The target is polyhydroxyalkanoic acid synthase from Alphaproteobacteria, possibly a single domain of it: MPKPLTLSIPHSLGRAEAKRRLVDGMGEARARLSTVAASVDDSWTDDRLNFRVVALAQTIAGHIDVLDDSVEMEVQLPWALALLADKIKNKVSRQGTLMLEKK

The starting binder is a nanobody, numbered sequentially along its chain: EVQLVESGGGLVQPGGSLRLSCAASGGLPFRYVTGWFRQAPGKEREFVAAIAAAAGLTAYADSVKGRFTISADNSKNTAYLQMNSLKPEDTAVYYCAKLGSGGPADWGQGTLVTVSS

A model of the two together, with the target as the first chain:
Amino acid sequence: MPKPLTLSIPHSLGRAEAKRRLVDGMGEARARLSTVAASVDDSWTDDRLNFRVVALAQTIAGHIDVLDDSVEMEVQLPWALALLADKIKNKVSRQGTLMLEKK
Amino acid sequence: EVQLVESGGGLVQPGGSLRLSCAASGGLPFRYVTGWFRQAPGKEREFVAAIAAAAGLTAYADSVKGRFTISADNSKNTAYLQMNSLKPEDTAVYYCAKLGSGGPADWGQGTLVTVSS
């Protein structure tokens, strides 16, 4: 089993605003994923977003924790996607940083 | 079940180029991860390159970075491996595969690449 992909994105929005932005961003992400994914499921437990995506003949599961000054993500990448892990991490980090920038 | 057929192998001089093709039937390559692997005589099959075309992501083994390029043409259900600056060490049977969560599956029969003067 490859080890999980982990990522920390700092922010200064506070927990409530960061969560609001994540909720909005997941709507857009779900819409983009629905063109290529067999299923996209997400649910909140307090300030943790749990997700499960079936795409590319793979199951991708993980969670995102929203904290006061950061967003912490953990994703279980199946073997095939673990070969691409650095590229995935870079894409997610860039998108997350842009989403959580103060305006 | 996806059926994969490799082609494009042959004999080439060191420094030369070849393009391998991996034609798919029974599936849509843009909906899964396609990988290229190679196996030299007496050696283990090793990873060469992978593409997740729908995600726009590629990865390469260190030994081929900068020399090999993986791509896909969705209209032809085909993935390609462009191999430039070939070395004798690249001599192997090259296989494509659909990459599942447990590893490579749906292997093709392979195409032989020989790099020799």

All structures and binding outcomes described here are computed predictions, not measurements.

How would you describe the impact of the binder substitutions Tyr32→Leu/Leu57→Met on binding?

Negative, by prediction, so the starting design remains the template, the design on which the next trial builds. Its Leu57, in CDR2, rests against target Leu84, Lys87 and Ile88, while its Tyr32 only grazes target Leu56 and Ala57. The variant cannot be placed reliably on the target. Flexible methionine may fit less snugly than branched leucine, but either substitution could be responsible.

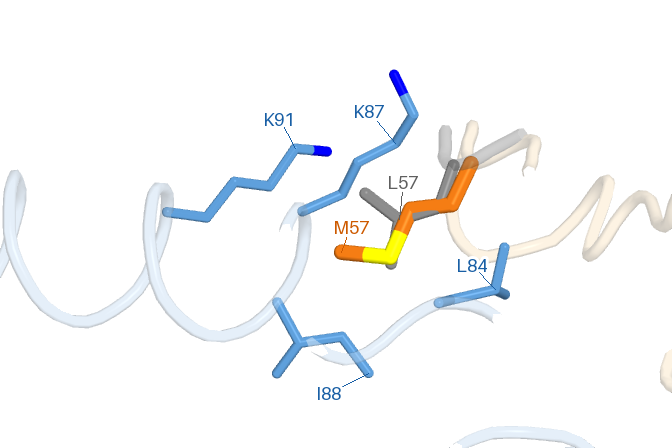
Binder Leu57→Met, with the old side chain in gray, the new one in orange, and target Leu84, Lys87, Ile88 and Lys91 in blue. Each close-up shows one of several predicted models, with close polar atoms joined by dashes; the text goes by what most predictions agree on, which may be fewer bonds.

In which direction does Ala55→Phe push binding?

Upward, in the model, and this variant becomes the template. Binder Ala55 offers only a backbone hydrogen bond to target Lys91. Phenylalanine keeps that bond and lays its ring against target Val36 and Leu56, while binder Val33 also gains contact with Leu56. Covering this hydrophobic patch probably accounts for the improvement.

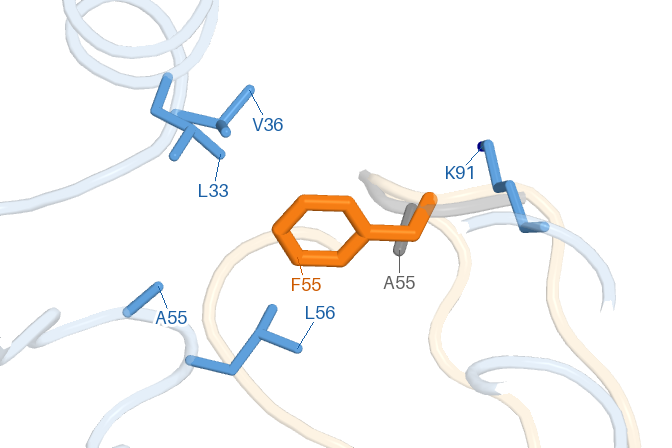
Binder Ala55→Phe beside target Leu33, Val36, Ala55, Leu56 and Lys91.

What consequence does Arg31→Phe/Leu99→Tyr have for binding to the target?

Predicted binding becomes much weaker, and the template stays. Binder Leu99, in CDR3, lies against target Trp79 and Ala80 and hydrogen-bonds through its backbone to target Gln58, whereas binder Arg31 hardly reaches the target. No dependable complex emerges for the variant. Tyrosine may be too bulky for the leucine's place, though this trial does not separate the two substitutions.

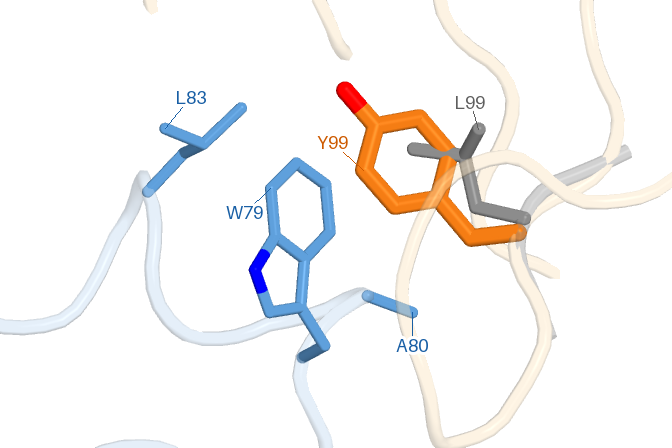
Binder Leu99→Tyr beside target Trp79, Ala80 and Leu83.

True or false: Val33→Tyr/Gly100→Trp/Gly103→Val would boost the binder's affinity for the target.

False; computed affinity falls sharply, and none of the three is kept. In the template, Val33 nestles against target Leu56 and Ala80, and both glycines skim target Trp79. Every replacement adds bulk, so crowding is a plausible cause, but the variant's placement is too uncertain to show where.

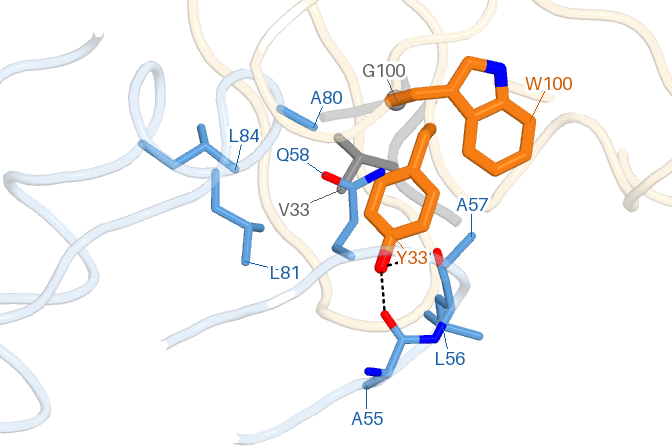
Binder Val33→Tyr/Gly100→Trp near target Leu56, Gln58, Ala80, Leu81 and Leu84.

Is the Leu57→Arg variant going to bind the target worse?

Yes, far worse by prediction, so leucine stays. The contacts of binder Leu57 with target Leu84, Lys87 and Ile88 give way to no clear binding arrangement. Arginine likely suits this spot poorly because it brings a positive charge onto a greasy helix face, close to target Lys87 and Lys91.

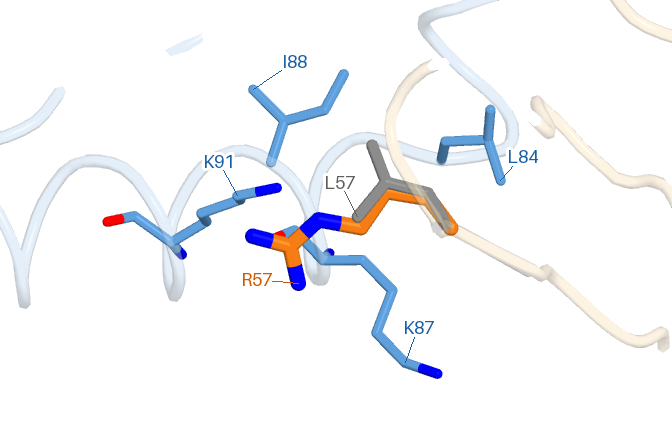
Binder Leu57→Arg, laid onto the template's pose, beside target Leu84, Lys87, Ile88 and Lys91.

If we swap in Leu57→Asn, does the binder hold onto the target any differently?

Yes, it is expected to lose much of its hold, and the template is unchanged. Asparagine is uncharged and close to leucine in size, yet the model again finds no convincing complex. This suggests that target Leu84, Ile88 and the hydrocarbon stem of Lys87 need a nonpolar partner.

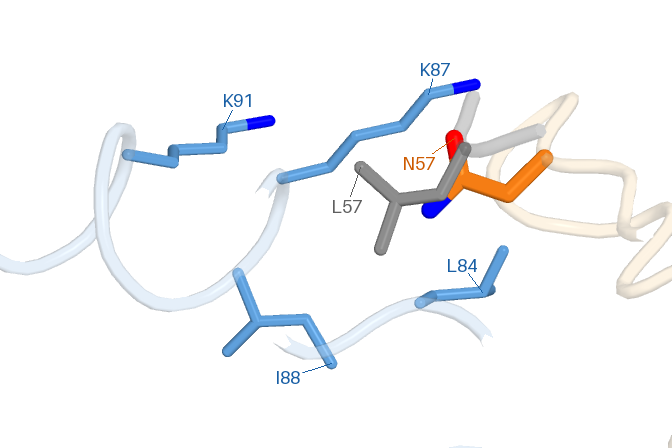
Binder Leu57→Asn beside target Leu84, Lys87, Ile88 and Lys91.

How would you describe the impact of Phe30→Tyr/Phe55→Ser on binding?

Strongly negative, according to the model, so the pair is dropped. Binder Phe55 covers target Val36 and Leu56, while binder Phe30 merely brushes Leu56. The variant's own contacts cannot be trusted, but small, polar serine could hardly replace the ring, making it the likelier cause.

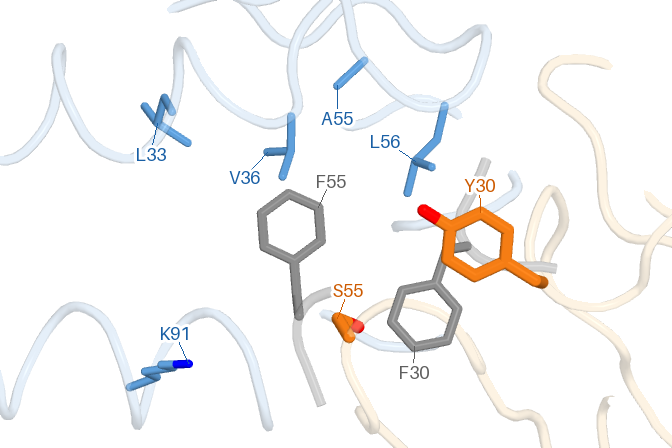
Binder Phe30→Tyr/Phe55→Ser with target Leu33, Val36, Leu56 and Lys91.

In which direction does Val33→Phe/Thr58→Tyr push binding?

Steeply downward, as computed, and the template stands. Its Val33 meets target Leu56 and Ala80, and its Thr58 backbone hydrogen-bonds to target Lys87; the variant has no well-defined position. An aromatic ring at binder position 33 again accompanies a large loss, hinting at limited room, although neither trial tests it alone.

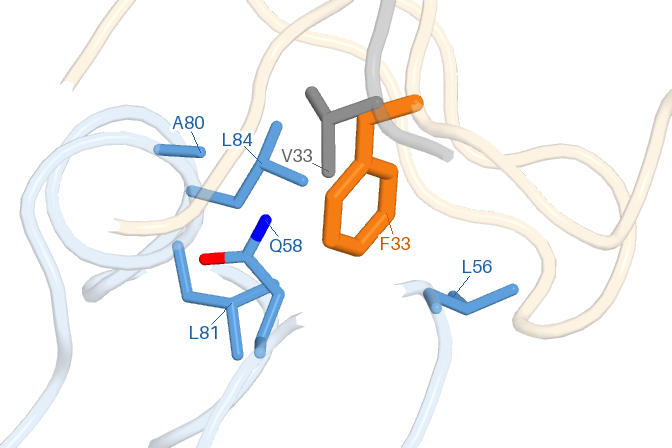
Binder Val33→Phe beside target Leu56, Gln58, Ala80, Leu81 and Leu84.

What consequence does Ala59→Ile have for binding?

Modelled binding becomes much weaker, so alanine is retained. The methyl group of binder Ala59 touches target Leu84, and with isoleucine the binder finds no reliable seat. Both side chains are hydrophobic, so the trouble is probably size and branching where the two proteins already lie close.

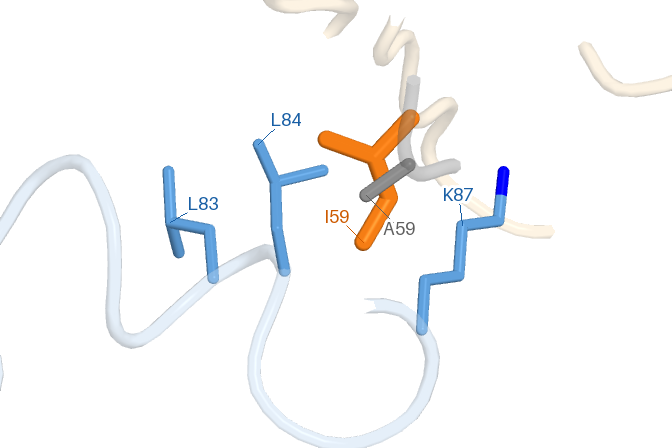
Binder Ala59→Ile beside target Leu83, Leu84 and Lys87.

True or false: Leu57→Thr/Gly100→Lys would raise the binder's affinity.

False; predicted affinity drops a long way, and neither substitution is carried forward. With no trustworthy structure for the variant, the template offers the only clues. Threonine would shorten the nonpolar surface that binder Leu57 presents to target Leu84, Lys87 and Ile88. Lysine may add to the harm by putting a long, charged chain where binder Gly100 skirts target Gln58, Trp79 and Ala80.

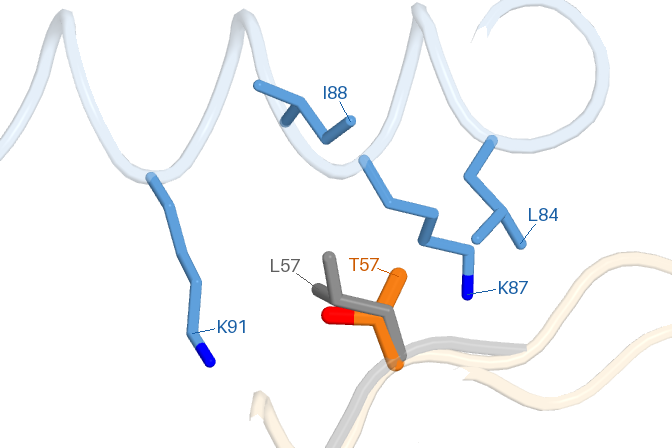
Binder Leu57→Thr beside target Leu84, Lys87, Ile88 and Lys91.

Is the Leu28→Asn/Gly103→Tyr variant going to bind the target worse?

No, it is predicted to bind far better, and it becomes the template. Binder Gly103 scarcely meets target Trp79, whereas tyrosine settles against it, and binder Gly100 gains a backbone-to-backbone hydrogen bond with target Ala80. Binder position 28 makes no lasting target contact before or after. The pairing of aromatic side chains is therefore the likelier source of the gain, though it is not isolated here.

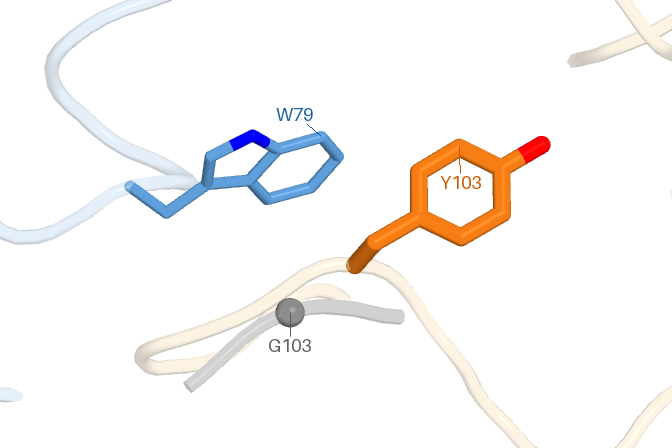
Binder Gly103→Tyr beside target Trp79.

If we swap in Gly100→Leu, does the binder hold on any differently?

Yes, its modelled hold weakens, and the template keeps glycine. The backbone hydrogen bond to target Ala80 is exchanged for one to target Trp79. Binder Ser101 gains packing and a hydrogen bond with target Gln58, but binder Val33 loses target Ala80. The loop may shift unfavorably to make room, although these mixed changes do not clearly explain the loss.

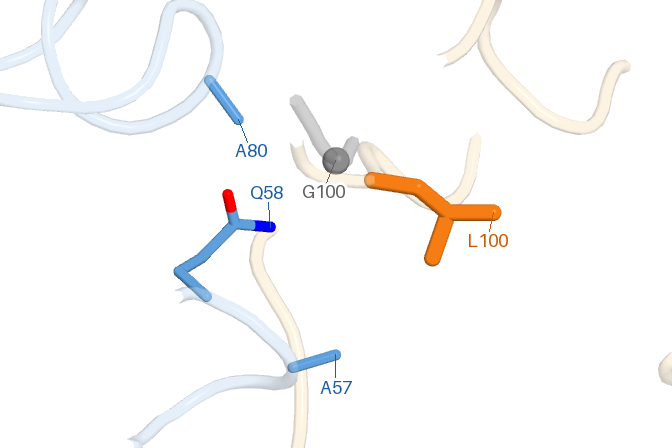
Binder Gly100→Leu beside target Ala57, Gln58 and Ala80.

How would you describe the impact of Ala52→Leu/Leu57→Gln/Ser101→Thr?

Heavily negative for predicted binding, so the template is kept. Binder Ala52 and Ser101 touch the target only lightly, while Leu57 leans on target Leu84, Lys87 and Ile88. The variant yields no credible complex. Polar glutamine would fit the pattern of earlier losses at binder position 57, so little can be concluded about the other two substitutions.

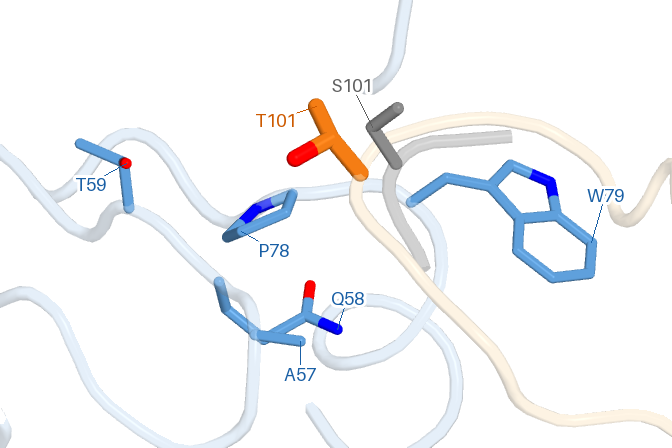
Binder Ser101→Thr near target Gln58, Pro78 and Trp79.

In which direction does Val33→Ala push binding?

Far downward, in the prediction, and valine stays. Binder Val33 reaches target Leu56 and Ala80, but alanine keeps no consistent contact. Other links disappear too: binder Phe37 with target Trp79, binder Phe55 with target Leu33, and the hydrogen bond from binder Thr58 to target Lys87. Valine seems to act as a spacer that helps seat the wider interface.

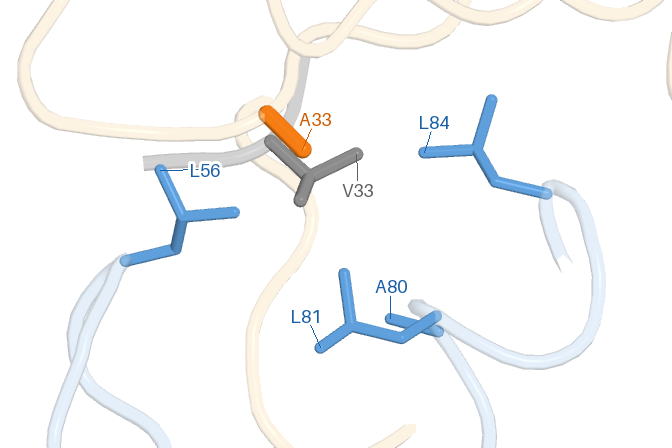
Binder Val33→Ala beside target Leu56, Ala80, Leu81 and Leu84.

What consequence does Thr58→Asp/Ser101→Pro have for binding?

Computed binding becomes stronger, and both substitutions enter the template. Binder Asp58 keeps threonine's backbone hydrogen bond to target Lys87 and adds a salt bridge with it. Binder Pro101 forms a backbone-to-backbone hydrogen bond with target Trp79, which serine only grazes. Elsewhere, binder Phe55 gains target Ala55, while binder Leu57 loses target Leu84. Charge pairing and a stiffer CDR3 may both contribute.

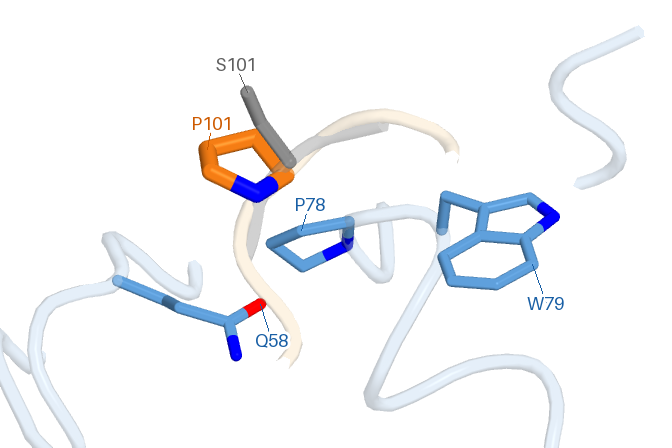
Binder Ser101→Pro beside target Gln58, Pro78 and Trp79.

True or false: Phe30→Tyr/Ala54→Ser would boost affinity.

False; expected affinity stays about level, and the template does not change. Either ring at binder position 30 just brushes target Leu56. Binder Ala54 sits against target Val36, while serine makes only glancing contact with Val36 and Leu56. Both positions appear to tolerate modest changes, which strengthens the suspicion that Phe55→Ser drives the earlier loss alongside Phe30→Tyr.

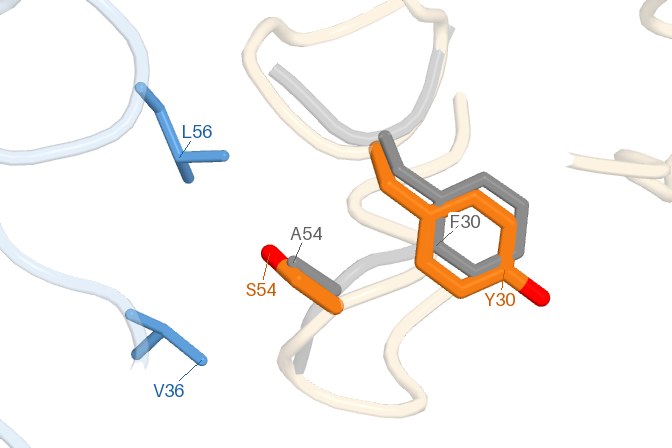
Binder Phe30→Tyr/Ala54→Ser with target Val36 and Leu56.

Is the Phe30→Glu/Phe55→Trp/Ala59→Met variant going to bind worse?

Yes, much worse in the model, so it is set aside. At binder position 55, tryptophan keeps target Val36, Leu56 and Lys91 but trades target Leu33 and Ala55 for Ile60, Leu81 and Ile88. Binder Met59 only skims target Leu83 and Leu84, losing alanine's close fit, although binder Leu57 regains Leu84. Binder position 30 remains peripheral. The larger side chains may shift the binder's seating, but the contacts do not single out a cause.

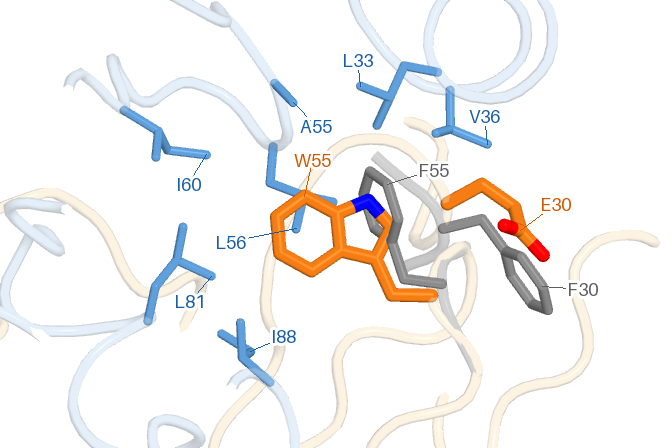
Binder Phe30→Glu/Phe55→Trp with target Leu33, Val36, Leu56, Ile60, Leu81 and Ile88.

If we swap in Ala52→Ile/Gly100→Leu/Pro104→Ser, does the binder hold onto the target any differently?

Yes, it is predicted to hold on better, and all three join the template. Binder Ala52 hardly reaches the target, whereas isoleucine fits against target Leu56, Leu81 and Leu84, and binder Ala50 now meets Leu84 too. Binder Leu100 adds a backbone hydrogen bond to target Trp79, while Ser104 gives up most of proline's contact with that residue. Binder Val33 loses target Leu56, and Phe55 loses target Ala55 and its bond to Lys91. Since Gly100→Leu alone is unfavorable on an earlier template, hydrophobic filling by Ile52 is a plausible explanation, though an unproven one.

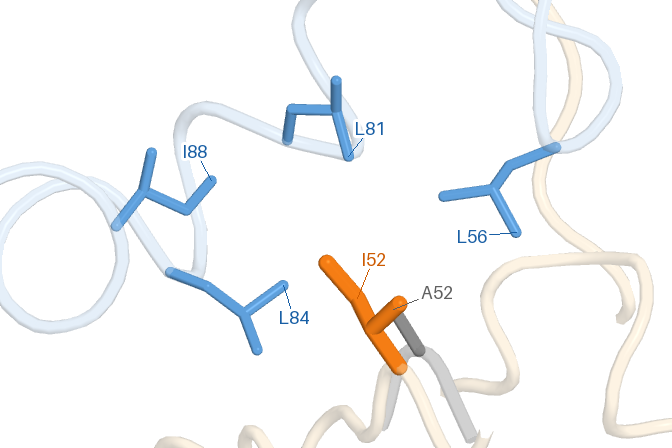
Binder Ala52→Ile beside target Leu56, Leu81, Leu84 and Ile88.

The best design overall, predicted to bind far better than the start, carries Leu28→Asn/Ala52→Ile/Ala55→Phe/Thr58→Asp/Gly100→Leu/Ser101→Pro/Gly103→Tyr/Pro104→Ser: EVQLVESGGGLVQPGGSLRLSCAASGGNPFRYVTGWFRQAPGKEREFVAAIIAAFGLDAYADSVKGRFTISADNSKNTAYLQMNSLKPEDTAVYYCAKLLPGYSADWGQGTLVTVSS

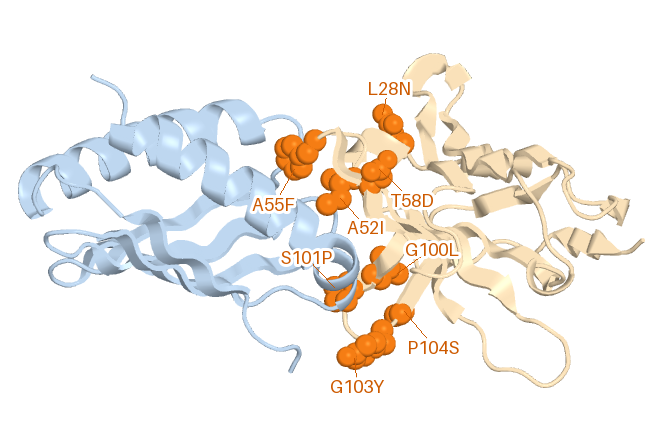
The whole final complex, with the target in pale blue, the binder in pale orange, and side chains that differ from the start as orange spheres.

Against this target, the predictions favor closely fitted hydrophobic side chains supported by a few polar links. In CDR2, that means phenylalanine at 55 over target Leu33, Val36 and Leu56, and leucine at 57 against target Lys87, Ile88 and Lys91. In CDR3, Leu99 and an aromatic residue at 103 meet target Trp79, as does framework Phe37, while binder Phe47 covers target Leu83 and the CDR3 backbone hydrogen-bonds to target Gln58 and Trp79. Isoleucine at binder position 52 among the target's leucines and aspartate at 58 beside target Lys87 also appear useful, though, like Tyr103, they are tested only in combination.

The predictions favor keeping binder Val33 medium-sized and Ala59 small. They argue against polar or charged residues at binder position 57, shrinking 33 and enlarging 59. Less directly, they also discourage aromatic rings at 33 or 99 and replacing Phe55 with serine or tryptophan.